A helix-borne phenylalanine marks this site on arsenate reductase, offering an aromatic surface beside a short strand and several charged loop residues. The binder is a nanobody, and both chains are numbered sequentially rather than by an antibody scheme. All structures and binding effects here are model predictions, so experiments might show something different.

Target sequence: MGRFFCQHAGMTGPQIQIFGTKKSTATRAAERFFKERGVKVHFVDVSAKPMSKGELTRFVQKFGVNALLDTEGKAYERANLAYLRTTEDSVVAKMLDDPALLRLPLVRGGKVLSVGEDQEAWGKMLE

Starting nanobody: QVQLVESGGGMVQPGGSLRLSCAASGFTFSYYEMSWVRRAPGKGPEWVSTITPKGRTTSYADSVKGRFTISRDNAKNTLYLQMNSLKPEDTALYYCATGKPNIPGGFAHWGQGTQVTVSS

Folding the sequences together gives this model.
Amino acid sequence: MGRFFCQHAGMTGPQIQIFGTKKSTATRAAERFFKERGVKVHFVDVSAKPMSKGELTRFVQKFGVNALLDTEGKAYERANLAYLRTTEDSVVAKMLDDPALLRLPLVRGGKVLSVGEDQEAWGKMLE
Amino acid sequence: QVQLVESGGGMVQPGGSLRLSCAASGFTFSYYEMSWVRRAPGKGPEWVSTITPKGRTTSYADSVKGRFTISRDNAKNTLYLQMNSLKPEDTALYYCATGKPNIPGGFAHWGQGTQVTVSS
């Protein structure tokens, strides 16, 4: 039966933020997904403009650092994280210093967050 | 609530095979590396195998390499461990866990485990 009638009339969805890079196939997929649906996005190229700690922390709080790490990437291997004793704060600091450690894109639409390519989550952001 | 439910354990003779399954719910399964960890009687946890979120990369403890195969089906939210050429030393309670060793929050969520017993 869908949503209750009295909940809204003419409401717009939340702003969409995409944190990613131009090289990321998954980031381009997110951009296409929203463009095809006529939705404006705020694209942040994390190779040009690092995420703030506050921006990244929203994702860490919801998913944990494990979900945010691109453990198949060369940045992960260079950081030697598989062999280092480390804390969550240390991993977050490394992610802020080197966004190549992240599973891109990170996408926010209001209260909905997603990691990597996740068209179901992106669709939920538009509801 | 995060739930991980292991199954497929049992008693087998040395050289036998078993296939373990782990049903996941309550979280976005495809976002996480997943591991199998085992606990033999009187011992602490021992990492067995890890698979990346999309299943493209796998890794194994030396003691099981060549005999065990980890896999996942993200459409079914299920993790698997195919165990071949089983040895008495493989006897343990096998757990499905989120994450991998040496990451903060490493094995954050665990199932209750499924018992594998290898004896002649």

In the starting CDR1, Y31 rests against that phenylalanine, target F63, along with S114, V115 and D118. It hydrogen-bonds to D118 and the V115 backbone, and through its own backbone to target R103. Binder Y32 bonds to the F63 backbone and lies against target A67, while binder E33 bonds to target T71. CDR2 meets target E72 and R103, and CDR3 reaches a patch that includes target N66, L69 and Y76. Each trial is compared with the working design, the best variant up to that point.

## Trial 1: position 31

Y31->K in CDR1 is predicted to be deleterious and is not kept. Lysine replaces a broad ring beside target F63 and V115 with a flexible, charged chain. The variant cannot be placed reliably, so lost aromatic packing is only a likely explanation.

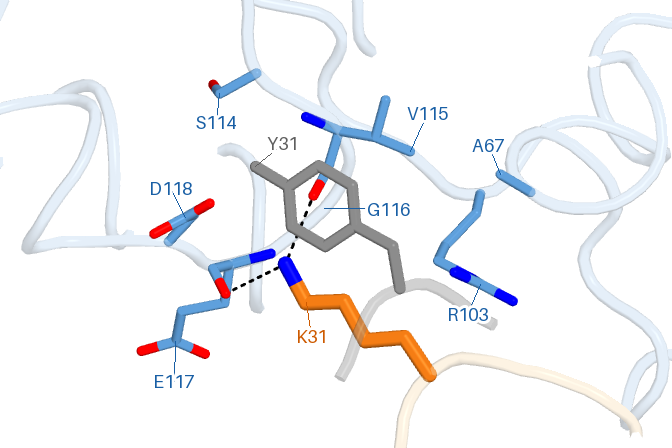
Y31->K near target A67, R103, S114, V115, G116, E117 and D118, with the old side chain gray, the new one orange and target residues blue. These views use one predicted model apiece and draw its polar contacts as dashes; the text follows the consensus of the predictions, so the two can differ.

## Trial 2: positions 32 and 102

With Y32->D + N102->M, the modelled interface deteriorates, and the starting sequence stays. Binder Y32 had engaged target F63 and A67, whereas N102 in CDR3 only grazed the target loop from L81 to L84. Losing the tyrosine seems the likelier cost, but the new geometry is uncertain and neither substitution is isolated.

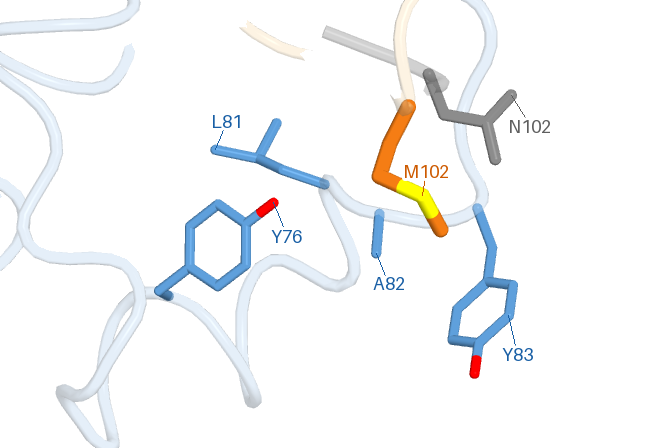
N102->M laid onto the earlier pose, beside target Y76, L81, A82 and Y83.

## Trial 3: positions 53 and 108

P53->T + A108->Q is predicted to be beneficial, and both enter the working design. In CDR2, proline's packing against target R103 gives way to a faint touch from threonine. In CDR3, glutamine just reaches target N66, where alanine had no lasting contact. These marginal contacts do not explain the gain or show which substitution supplies it.

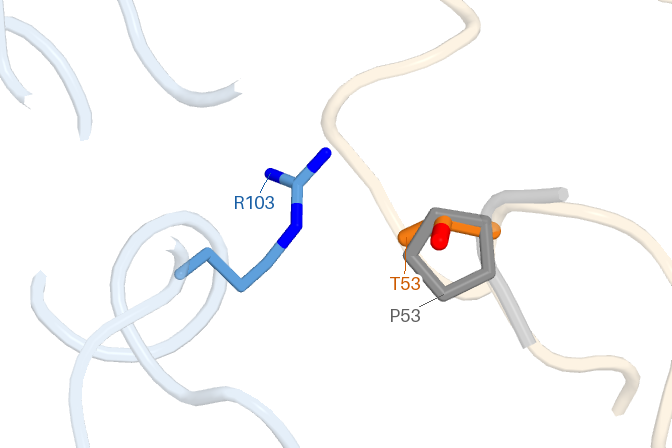
P53->T beside target R103.

## Trial 4: position 31

The modelled interface deteriorates sharply with Y31->N, so tyrosine stays. Asparagine can form hydrogen bonds, but is probably too short to cover target F63 while reaching the V115 backbone and D118. Its actual placement is unresolved.

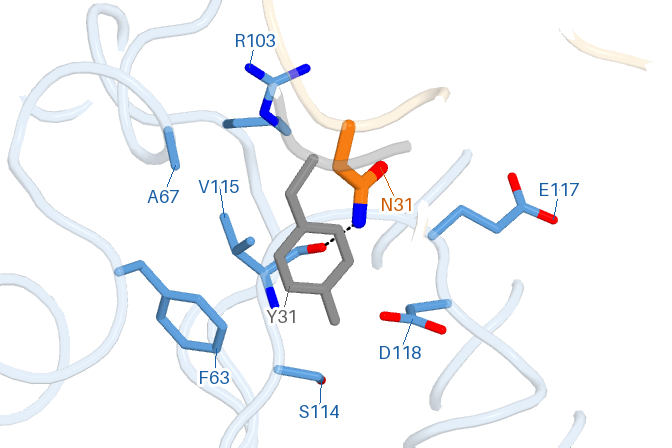
Y31->N among target F63, A67, R103, S114, V115, E117 and D118.

## Trial 5: position 30

S30->R improves the modelled interface and is carried forward. This CDR1 serine only brushed target R103, whereas arginine lies against target D118 and forms salt bridges with D118 and E120. A long, positively charged side chain appears well matched to this acidic junction of loop and helix. Elsewhere, binder P104 gains packing against target L81.

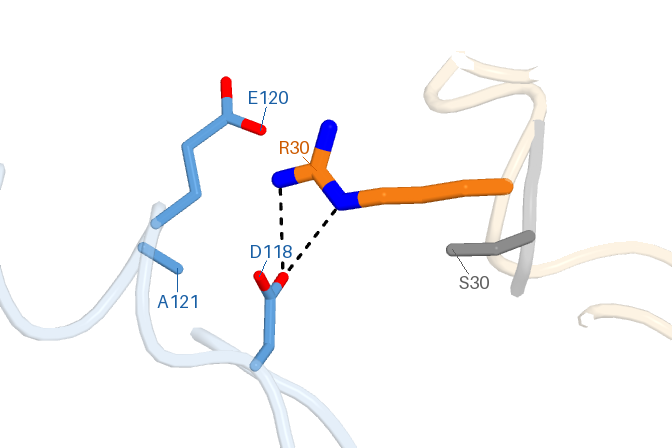
S30->R with target D118, E120 and A121.

## Trial 6: position 31

Y31->D is predicted to be strongly deleterious and is dropped. No dependable pose emerges. Aspartate removes the ring that covered target F63 and V115, and its negative charge may also repel target D118, though the loss with uncharged asparagine suggests that repulsion is not the whole story.

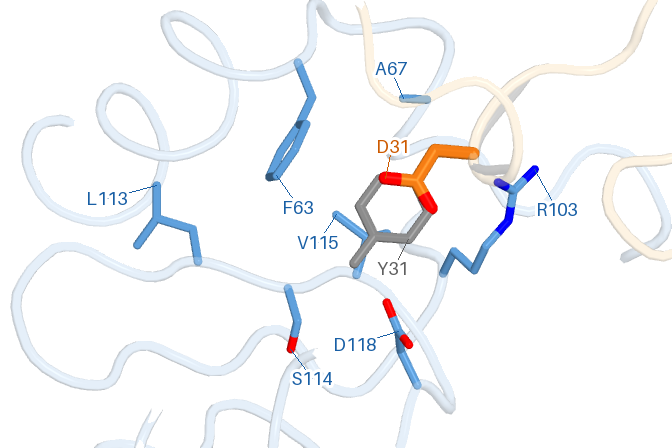
Y31->D laid onto the earlier pose, among target F63, A67, R103, L113, S114, V115 and D118.

## Trial 7: positions 30 and 104

Under R30->H + P104->L, the modelled interface deteriorates markedly, and neither is kept. Histidine loses the salt bridges to target D118 and E120, only skimming R103 and D118. In CDR3, proline had nestled against target L69, Y76 and L81, its backbone bonded to N66; leucine instead meets target V65, T87 and E88.

The binder shifts, gaining a bond from its T52 to target E72 but losing one from its N102 backbone to target Y76, among other changes. Lost charge pairing and a less constrained CDR3 could both contribute.

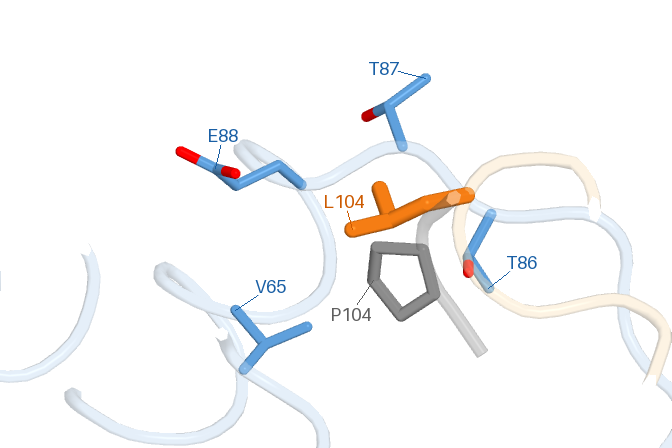
P104->L near target V65, T86, T87 and E88, with the old binder laid onto the new pose.

## Trial 8: positions 31 and 100

Y31->L + K100->T is predicted to be highly deleterious, leaving the working design unchanged. Leucine is hydrophobic but cannot reproduce tyrosine's side-chain bonds to target V115 and D118. The CDR3 lysine had bonded to and leaned on target T71. The new contacts are uncertain, though the earlier results at position 31 make the missing tyrosine the main suspect.

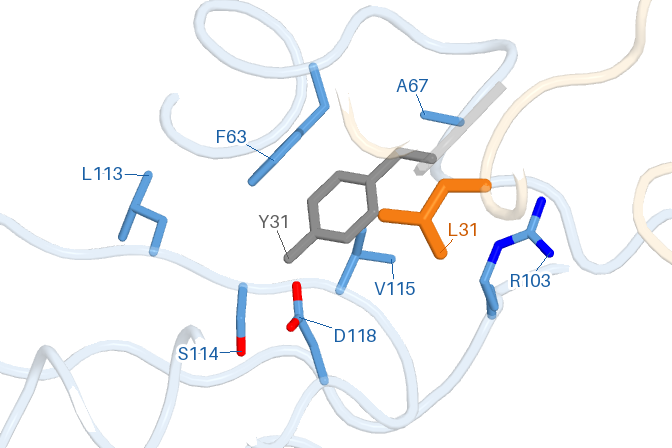
Y31->L among target F63, A67, R103, L113, S114, V115 and D118.

## Trial 9: positions 53 and 103

The pair T53->E + I103->L is predicted to be deleterious and is set aside. Glutamate gains a salt bridge with target R103 and a hydrogen bond to T71, but sits near the like charge of target D70. At binder position 103, leucine keeps contact with target N66 and trades T71 for L69.

As the pose moves, CDR2 gains bonds to target E72, while binder R30 loses target E120 and binder N102 loses target Y76. Those losses and the repulsion may outweigh the new bonds.

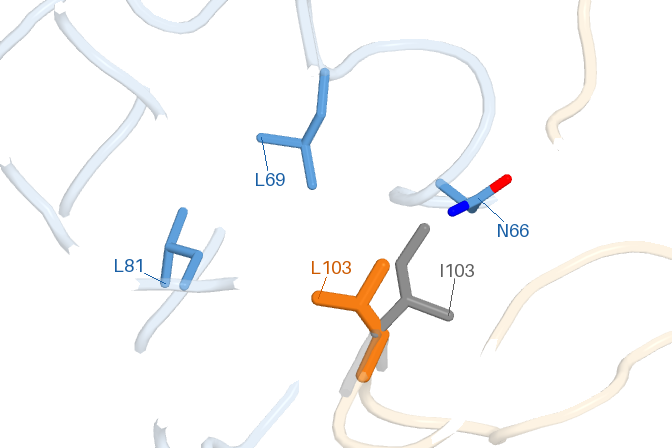
I103->L near target N66, L69 and L81, with the old binder laid onto the new pose.

## Trial 10: positions 28 and 30

With T28->M + R30->K in CDR1, the modelled interface deteriorates severely, and both are discarded. Threonine had only glancing contact with target F63. Lysine keeps the positive charge but lacks arginine's broad guanidinium group, which may be needed to span target D118 and E120. The variant has no trustworthy pose, and methionine could share the blame.

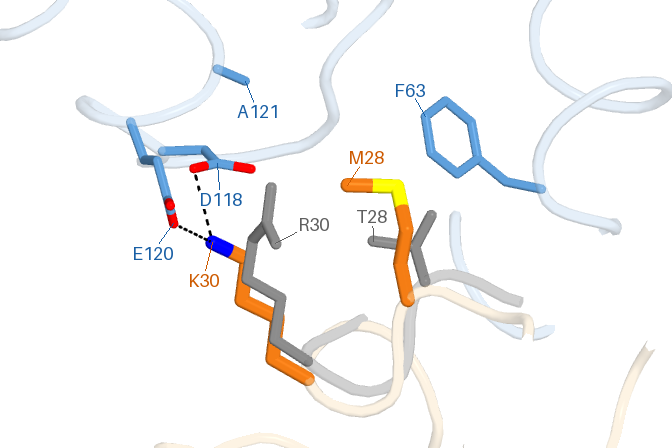
T28->M + R30->K with target F63, D118, E120 and A121.

## Trial 11: position 32

Y32->V is predicted to be strongly deleterious, so the CDR1 tyrosine remains. Valine has no hydroxyl to offer the target F63 backbone and less surface to lay against A67. This explanation rests on the old contacts, since the new ones cannot be assigned with confidence.

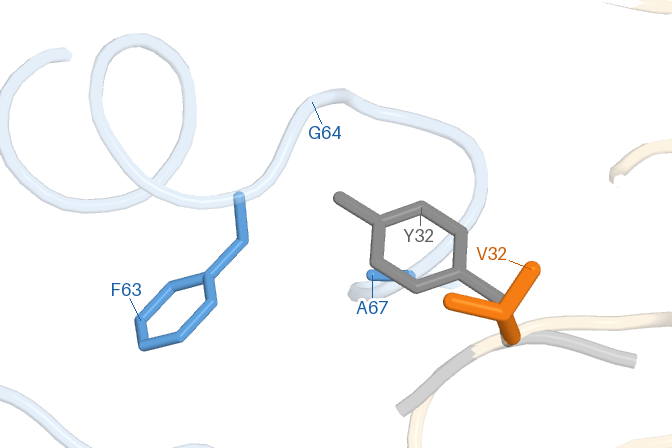
Y32->V beside target F63, G64 and A67.

## Trial 12: position 32

Y32->I brings a large deterioration in the modelled interface and is not retained. The binding geometry is again unsettled. Isoleucine is larger than valine yet also fares badly, suggesting that aliphatic bulk cannot replace tyrosine's reach and hydrogen bond to the target F63 backbone.

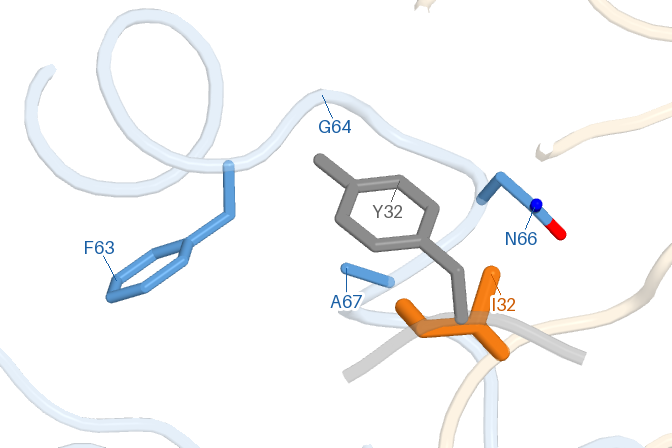
Y32->I beside target F63, G64, N66 and A67.

## Trial 13: position 102

N102->W in CDR3 is predicted to be deleterious, and asparagine stays. The backbone bond to target Y76 gives way to a bond with the target A82 backbone and packing along A82, Y83, L84 and R85. The binder shifts, and although CDR1 gains some contacts, its R30, Y31 and E33 lose interactions with target E120, S114 and T71, respectively. Accommodating the bulky indole plausibly pulls CDR1 out of its preferred seat.

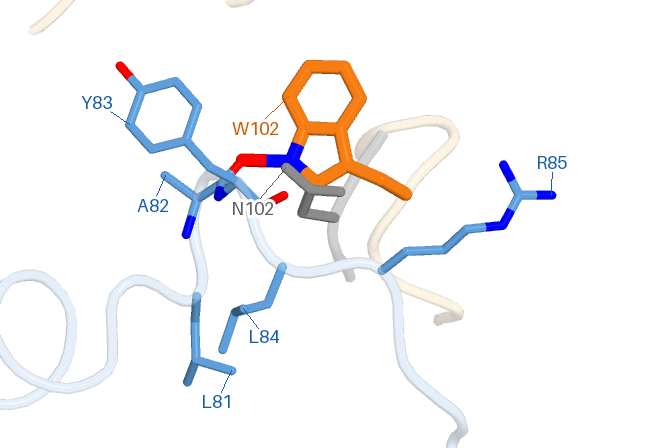
N102->W near target L81, A82, Y83, L84 and R85, with the old binder laid onto the new pose.

## Trial 14: positions 28 and 30

For T28->M + R30->D, the prediction is strongly deleterious, and neither is adopted. Aspartate cannot form arginine's salt bridges to target D118 and E120 and would probably repel both. With no reliable pose, the effect of methionine, replacing a threonine that grazed target F63, remains unknown.

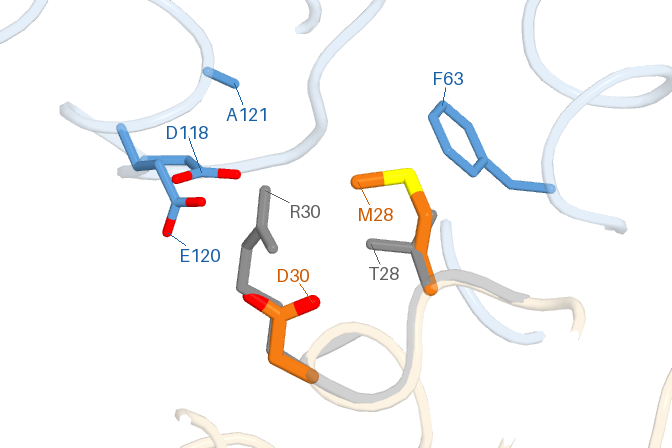
T28->M + R30->D laid onto the earlier pose, with target F63, D118, E120 and A121.

## Trial 15: position 100

The modelled interface improves with K100->G, which joins the working design. Lysine had packed against and hydrogen-bonded to target T71, while glycine makes no persistent contact, so the contacts do not explain the gain. Glycine may let CDR3 settle more comfortably or avoid the cost of partly burying a charge.

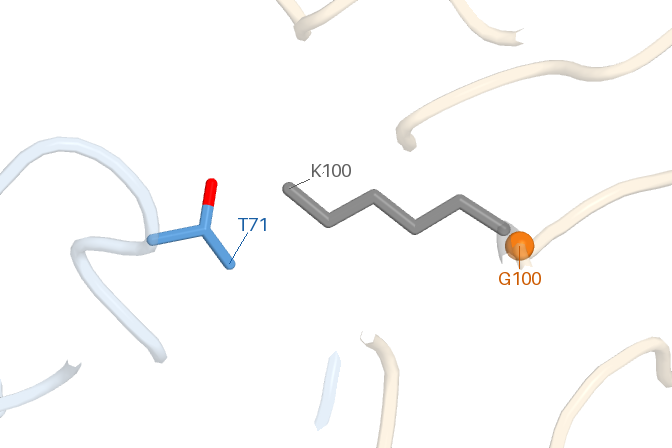
K100->G beside target T71.

## The resulting design

The best design overall carries S30->R + P53->T + K100->G + A108->Q. It is predicted to be far better than the start, and its interface is modelled with confidence.

Final nanobody: QVQLVESGGGMVQPGGSLRLSCAASGFTFRYYEMSWVRRAPGKGPEWVSTITTKGRTTSYADSVKGRFTISRDNAKNTLYLQMNSLKPEDTALYYCATGGPNIPGGFQHWGQGTQVTVSS

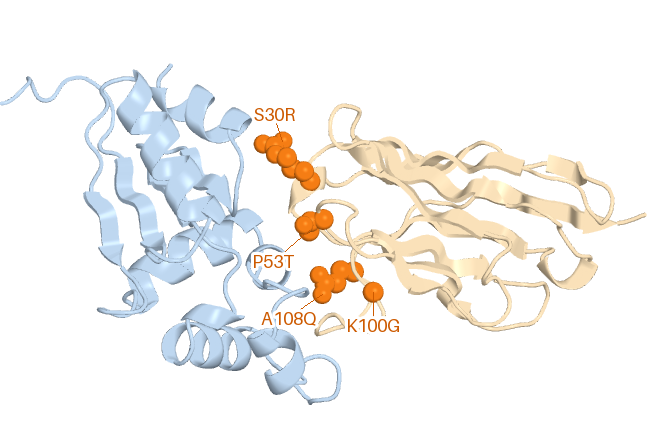
The final complex, with the target pale blue, the binder pale orange and side chains that differ from the start as orange spheres.

## What this target wants

The predictions favor an interface anchored by CDR1. Binder position 31 prefers tyrosine, which combines ring packing at target F63 with hydrogen bonds to V115 and D118. Position 32 also prefers tyrosine, reaching the target F63 backbone across A67. At position 30, arginine suits target D118 and E120; histidine, lysine and aspartate all appear in much poorer variants, though always alongside another substitution.

The other loops supply support. In the final model, binder T53 rests against target R103, K54 bonds to the target E117 backbone, and T52 and T57 meet target E72. In CDR3, N102 bonds to target Y76 and Y83, P104 fits against target L69, Y76 and L81, and I103 and Q108 engage target N66. Glycine is favored over lysine at binder position 100.

The predictions argue against aliphatic, small polar or charged replacements for the two tyrosines, and against acidic side chains facing the target's acidic patches. They also disfavor tryptophan at binder position 102, where added local contact comes with a disturbed CDR1.